# Substitutions in a minibinder against peptidyl-tRNA hydrolase

The target was peptidyl-tRNA hydrolase.

Target sequence: MGVEHKQVIVLRKDLNMRKGKMVAQGAHASMRAILQLGHAAQGNFVIPLDTRIEPWLLGRFKKICVSVNSEAELLAVHDAARAAGLITALIQDAGLTEFGNVPTYTAVAVGPDREDRVDAITGGLPLL

Starting binder sequence: GFWFIILERTDTTITDTWYSDEGQSISFTFTTNGDTATVTMTVTNPNDDLDDVVAFRYRLRRRR

Predicted starting complex, target first:
Amino acid sequence: MGVEHKQVIVLRKDLNMRKGKMVAQGAHASMRAILQLGHAAQGNFVIPLDTRIEPWLLGRFKKICVSVNSEAELLAVHDAARAAGLITALIQDAGLTEFGNVPTYTAVAVGPDREDRVDAITGGLPLL
Amino acid sequence: GFWFIILERTDTTITDTWYSDEGQSISFTFTTNGDTATVTMTVTNPNDDLDDVVAFRYRLRRRR
Repeated sequence: MGVEHKQVIVLRKDLNMRKGKMVAQGAHASMRAILQLGHAAQGNFVIPLDTRIEPWLLGRFKKICVSVNSEAELLAVHDAARAAGLITALIQDAGLTEFGNVPTYTAVAVGPDREDRVDAITGGLPLL
Repeated sequence: GFWFIILERTDTTITDTWYSDEGQSISFTFTTNGDTATVTMTVTNPNDDLDDVVAFRYRLRRRR
């Protein structure tokens, strides 16, 4: 149980999002990845603390932001994470504020999980 | 140029805050109880995309 866990947030650098938009997209991806495993209850949201999430949340809660330069690269990361059986989420923004009303894929979260499993998917991507 | 993520802990909570260098922040607070955690989101000083953040929270609470 000494293996560090992390979550990696992949953002589209080619979209040139304003910093507030990037923060929102990153936060959406990070949180959807774990909230999709849980449920709403009595005005709160409740998630399980399984072997992927608990060591991350109660450990360093480590998040790394990395980038890709195209929709195709973003979708490939998401596909690879799904094929590896990792927790992952893909964010599509409705496009109402910055993308001319065109729905746009903006972010992917991979993990949380052991660093080595997440690195197998995202380890080659540049830091944002 | 980096976004900053600040982790804060108490005996019962973990708070994860995403900052930009333009004064926007989004915080998620996790309260643990046994084998589950309860999650609360707080938005502070958003300059834009506030509707996206609100819609994100609404979809998660309603779509399940």

All structures and binding changes described here were predicted by computation, not measured.

## The binder's strands

Against the starting design, the first incumbent, the D16Q mutant lost on predicted affinity. Asp16, on the binder's second strand, had rested against target Phe61 and formed a salt bridge with target Lys63. The mutant could not be placed reliably on the target, but the likely cost was the negative charge, which glutamine lacks.

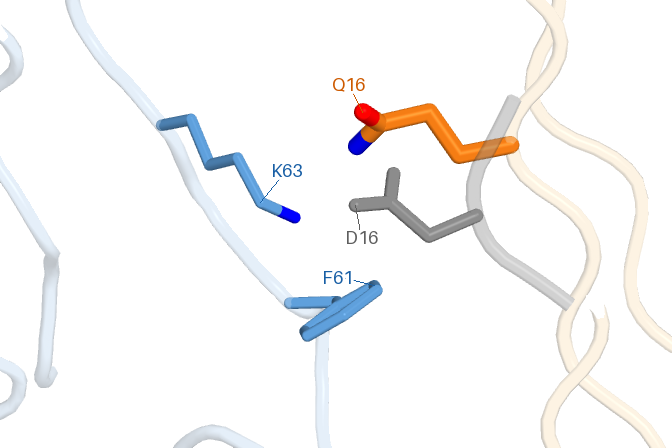
D16Q beside target Phe61 and Lys63, with the old side chain in gray, the new one in orange and target residues in blue. Each close-up shows one of several predicted models, with close polar atoms joined by dashes; the description keeps to bonds found in a majority of the models.

When V39A was modeled, the complex was destabilized. Val39, on the binder's fourth strand, had paired its backbone with target Phe45 and nestled against target Met31, Leu35 and Ile47. No dependable pose emerged for the mutant. Alanine can make the same backbone hydrogen bonds, so the loss probably came from covering less of this hydrophobic patch.

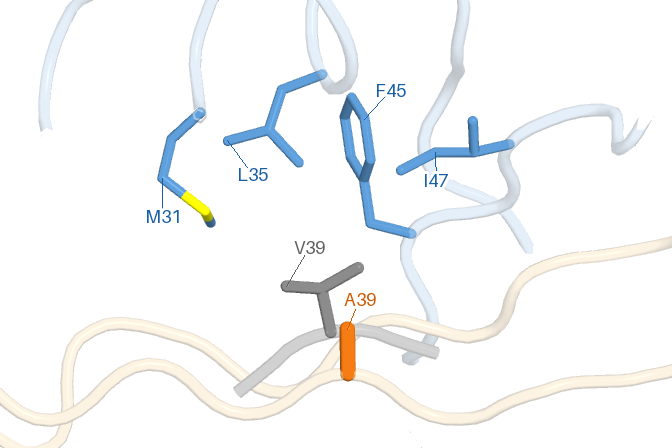
V39A with target Met31, Leu35, Phe45 and Ile47.

The R9A/T36D mutant, built from the incumbent, was predicted to be the weaker binder. In the binder, first-strand Arg9 had hydrogen-bonded to the target backbone at Leu57 and Gly59, while fourth-strand Thr36 had touched target Val46. Alanine's side chain cannot donate hydrogen bonds, and aspartate would set a charge beside a nonpolar residue. The mutant's placement was uncertain, and either substitution could have been responsible.

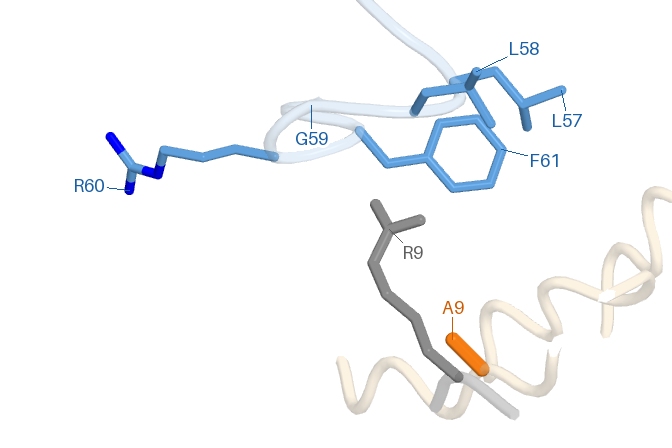
R9A, with the mutant laid onto the earlier design's pose, near target residues Leu57 through Phe61.

T32P versus the incumbent gave a large predicted binding advantage to the mutant, which became the new incumbent. Thr32, on the binder's third strand, had leaned on target Leu49, whereas proline only grazed target Leu49 and Leu58. Elsewhere, binder Ser20, Asp48 and Leu50 gained contacts with target Val23, Thr97 and Ala24, respectively, and binder Ile26 left target Val23, Ala24 and Ala27. Proline restricts the backbone and may have changed how the binder sat, since its own contacts did not explain the gain.

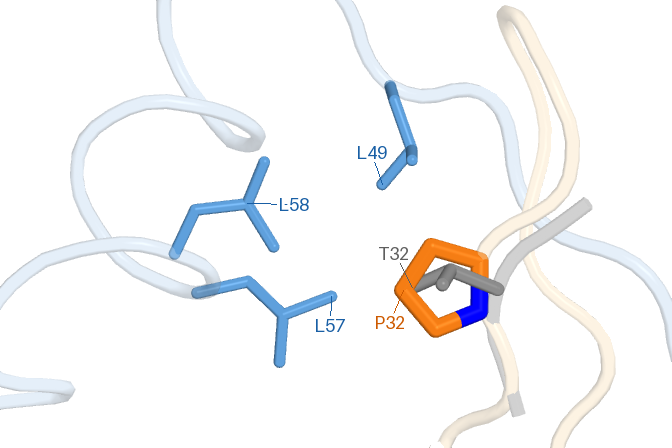
T32P with target Leu49, Leu57 and Leu58.

Given W18H/A37L, binding was expected to be greatly diminished. Trp18, on the binder's second strand, had spanned target Ile9, Gly26, Ala27, Ser30 and Lys63. Binder Ala37, on the fourth, had paired backbones with target Ile47 and touched target Leu49. The smaller, more polar histidine may have left a gap, or leucine may have crowded the paired strands. The mutant had no trustworthy pose, and neither substitution was tried alone.

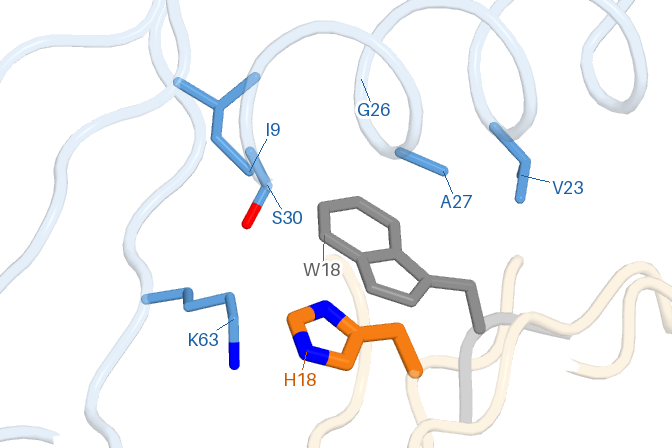
W18H with target Ile9, Val23, Gly26, Ala27, Ser30 and Lys63.

Against the incumbent, the F28H mutant lost on computed affinity. At this position on the binder's third strand, both rings lay against target Met31. The contact survived, so the difference probably lay in its chemistry: methionine's nonpolar side chain is better matched by phenylalanine than by a ring whose nitrogens need hydrogen-bond partners.

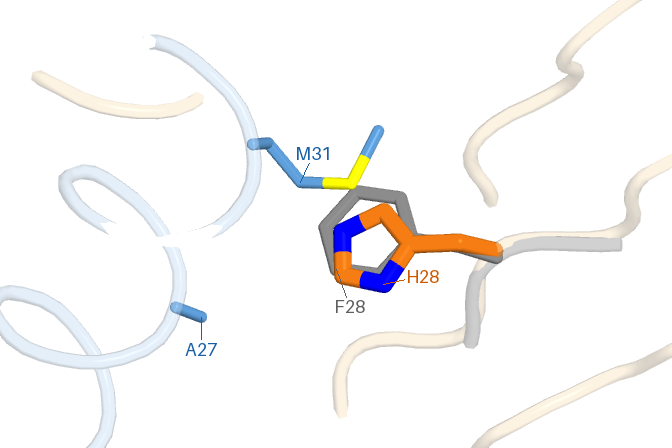
F28H with target Ala27 and Met31.

When L7T was modeled, the stability of the complex was essentially unaffected, and the incumbent stayed. Threonine, like leucine, reached target Phe61 from the binder's first strand. Packing against target Lys63 passed from binder Trp18 to Asp16, and binder Ser20 lost target Val23. A smaller, partly polar side chain apparently sufficed here.

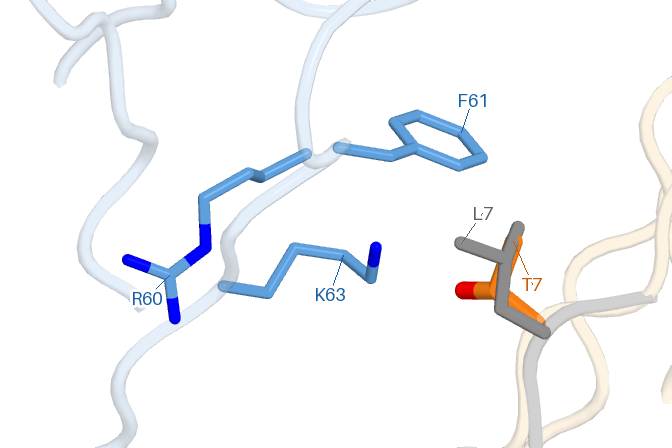
L7T with target Arg60, Phe61 and Lys63.

Built from the incumbent, the D16F mutant was predicted to be a far weaker binder. The substitution removed the carboxylate that paired binder Asp16 with target Lys63, and no clear binding arrangement was found. An aromatic ring might seem a good neighbor for target Phe61, but, as with glutamine, the missing charge seemed to matter more.

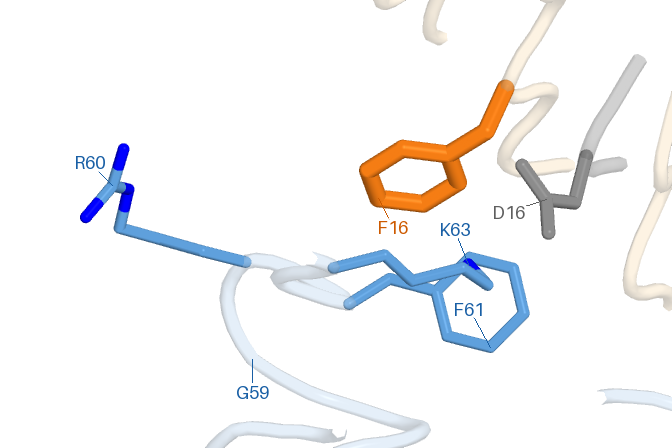
D16F with target Gly59, Arg60, Phe61 and Lys63.

G34H/T38W versus the incumbent left a large predicted binding advantage with the incumbent. Binder Gly34, in a loop, had only brushed target Leu49 and Glu54, and fourth-strand Thr38 had been just as lightly engaged with target Phe45 and Val46. The mutant's pose was unresolved, and such faint contacts did not explain the loss. The loop may have needed glycine's flexibility, or tryptophan may have obstructed the neighboring strand pairing.

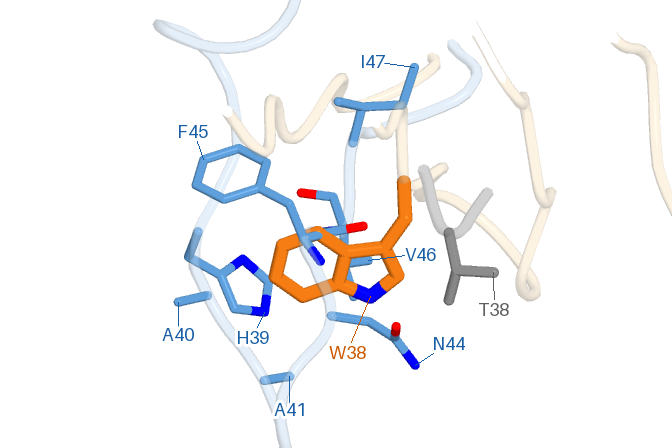
T38W, with the mutant laid onto the earlier design's pose, near target residues including Asn44, Phe45, Val46 and Ile47.

## The binder's helix and loops

Given L50F, binding was expected to be about the same, and the substitution was set aside. Both side chains reached from the binder's helix to target Ala24, so the larger ring found no new partner. Binder Trp3 gained target Gly26 and binder Thr40 hydrogen-bonded to target Asn44, while binder Ile5 and Ser20 lost target Lys63 and Val23, respectively.

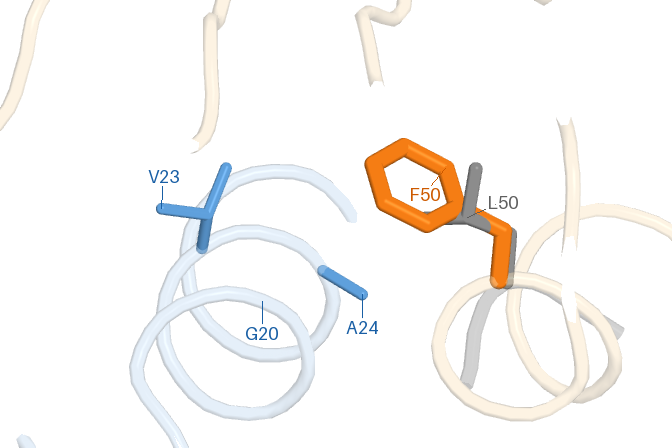
L50F with target Gly20, Val23 and Ala24.

Against the incumbent, the W3Y mutant tied on predicted affinity and was not kept. Trp3, in the binder's amino-terminal loop, had contacted target Met22, Val23, Cys65 and Leu128. Tyrosine exchanged Cys65 for Lys19 and retained the rest, suggesting that either ring could serve. Elsewhere, a hydrogen bond formed between binder Thr40 and target Asn44, and one between binder Arg61 and the backbone of target Gly43 disappeared.

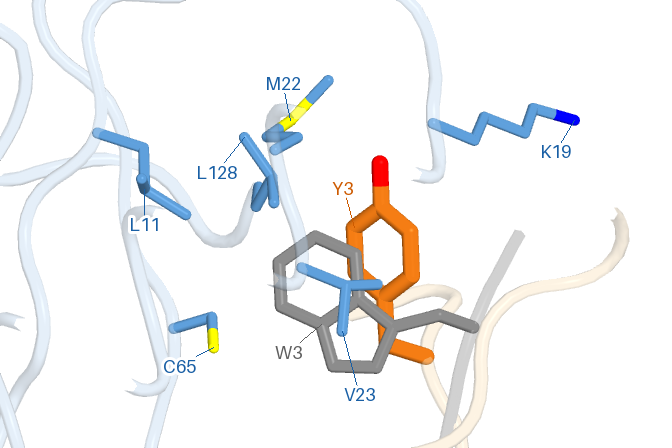
W3Y with target Leu11, Lys19, Met22, Val23, Cys65 and Leu128.

When E22I/D52E was modeled, the complex was about as stable as before, so the incumbent remained. Binder Glu22, in a loop, had skimmed target Arg18 and Gly20, and isoleucine made no lasting contact. Asp52, on the binder's helix, had sat close to the like charge of target Asp93. Glutamate added packing against that residue but presumably preserved the repulsion. Binder Ser20 also lost target Val23.

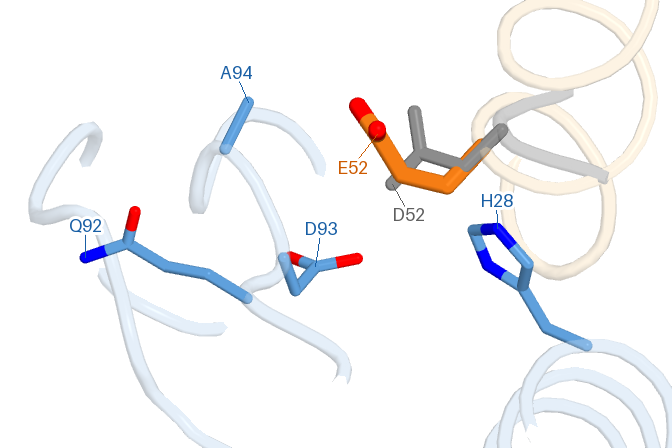
D52E with target His28, Gln92, Asp93 and Ala94.

The R57F mutant, built from the incumbent, was predicted to be the stronger binder and replaced it. Arg57, on the binder's helix, had no consistent partner. Phenylalanine settled against target Leu35 and Phe45, probably helping by burying hydrophobic surface. Binder Arg61 also reached target Phe45, and binder Trp18 reached target Val23, although binder Ile5, Ser20 and Thr36 let go of target Lys63, Val23 and Val46, respectively.

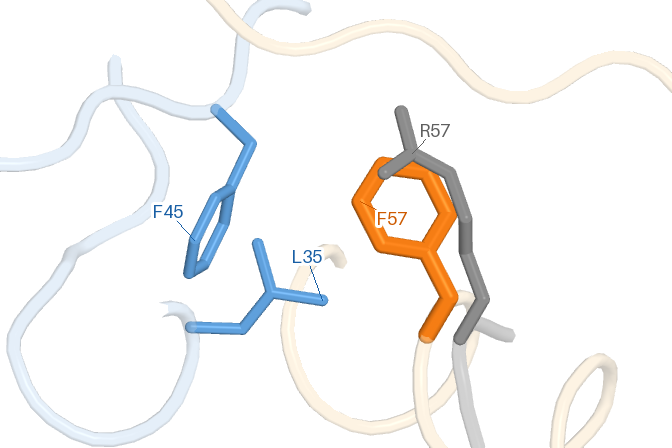
R57F with target Leu35 and Phe45.

L50F/L60I versus the incumbent gave the predicted binding advantage to the mutant, and both substitutions were carried forward. These positions on the binder's helix kept their partners: target Ala24 for Phe50, and target Leu35 and Phe45 for Ile60. Binder Asp21 gained a salt bridge with target Arg18, while binder Trp3 and Asp49 lost target Leu128 and Lys21, respectively. Isoleucine's branching may have fitted the patch better, but L50F had been tried alone only before R57F, so neither substitution could take sole credit.

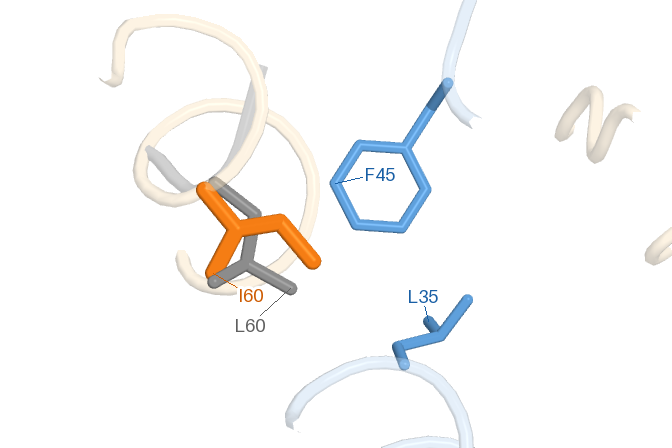
L60I with target Leu35 and Phe45.

## Around target Lys63 and Cys65

Given D16F in this new incumbent, binding was expected to be diminished, and aspartate was retained. This time the mutant could be placed: binder Phe16 lay against target Met31, Phe61 and Lys63, without aspartate's salt bridge to that lysine. Binder Trp18 traded target Ile9 and Gly26 for Met31, and the bridge from binder Asp21 to target Arg18 broke. The added packing apparently could not repay the lost charge pairing and the disturbance to Trp18.

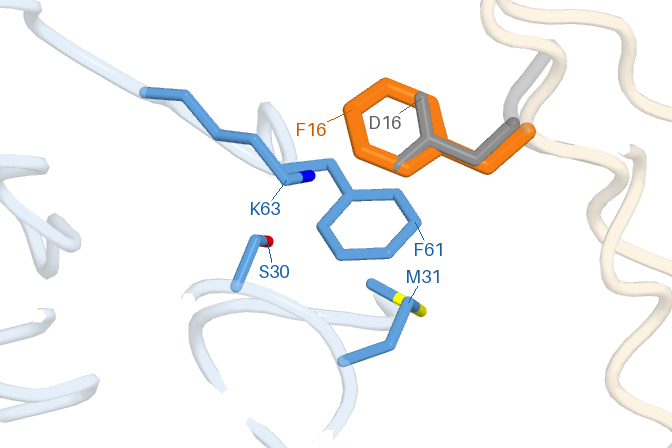
D16F with target Ser30, Met31, Phe61 and Lys63.

Against the incumbent, the F2Y mutant tied on computed affinity and was not adopted. Phe2, in the binder's amino-terminal loop, had rested on target Cys65, whereas tyrosine scarcely reached target Lys19. Binder Trp3 picked up target Val23 and Leu128, and binder Asp49 met target Gly20, which may have offset the lost contact.

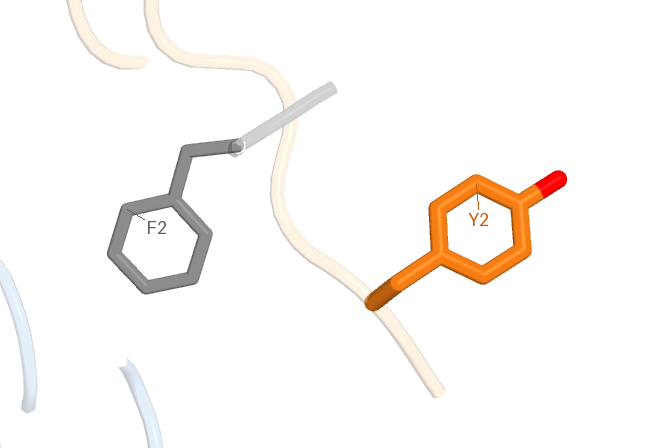
F2Y, with the old binder laid onto the new pose and no target residue close enough to be drawn.

## The whole interface

The best-ranked design carried T32P/L50F/R57F/L60I and was predicted to bind far more strongly than the starting design.

Its sequence: GFWFIILERTDTTITDTWYSDEGQSISFTFTPNGDTATVTMTVTNPNDDFDDVVAFFYRIRRRR

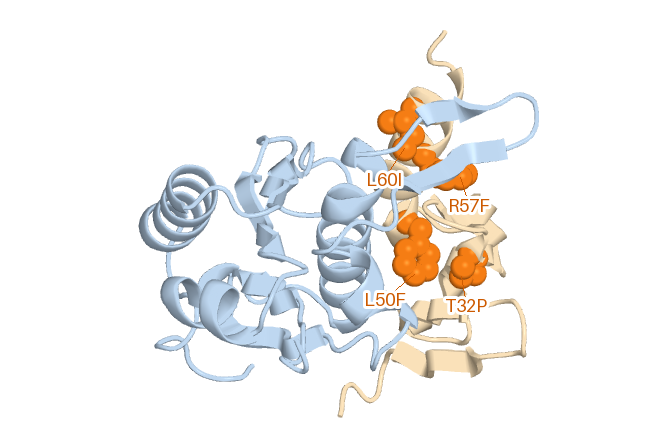
The final complex, with the target in pale blue, the binder in pale orange and side chains that differ from the start as orange spheres.

The predictions favored a binder with a negative charge at position 16, facing target Lys63, and nonpolar side chains over target Met31, Leu35, Phe45 and Ile47. On the binder's sheet, that meant phenylalanine over histidine at 28 and valine over alanine at 39. On its helix, it meant phenylalanine at 57, with Ile60 favored in combination with Phe50, which faced target Ala24. Proline at binder position 32 was strongly preferred, possibly for its effect on the backbone.

The favored binder also kept the broad ring of Trp18 against the target helix around Ala27, the hydrogen bonds from Arg9, and strand pairing through Ala37 and Val39. Its Ile14 and Phe30 covered target Leu57 and Phe61, though neither was varied. Binder positions 2, 3, 7, 22 and 52 tolerated the replacements tried.

The predictions argued against neutralizing binder Asp16 and against making the hydrophobic contacts with target Met31 smaller or more polar. With less certainty, because these substitutions came in pairs, they also argued against shrinking binder Arg9 or Trp18, placing an acid at 36, or adding bulk at 34, 37 or 38.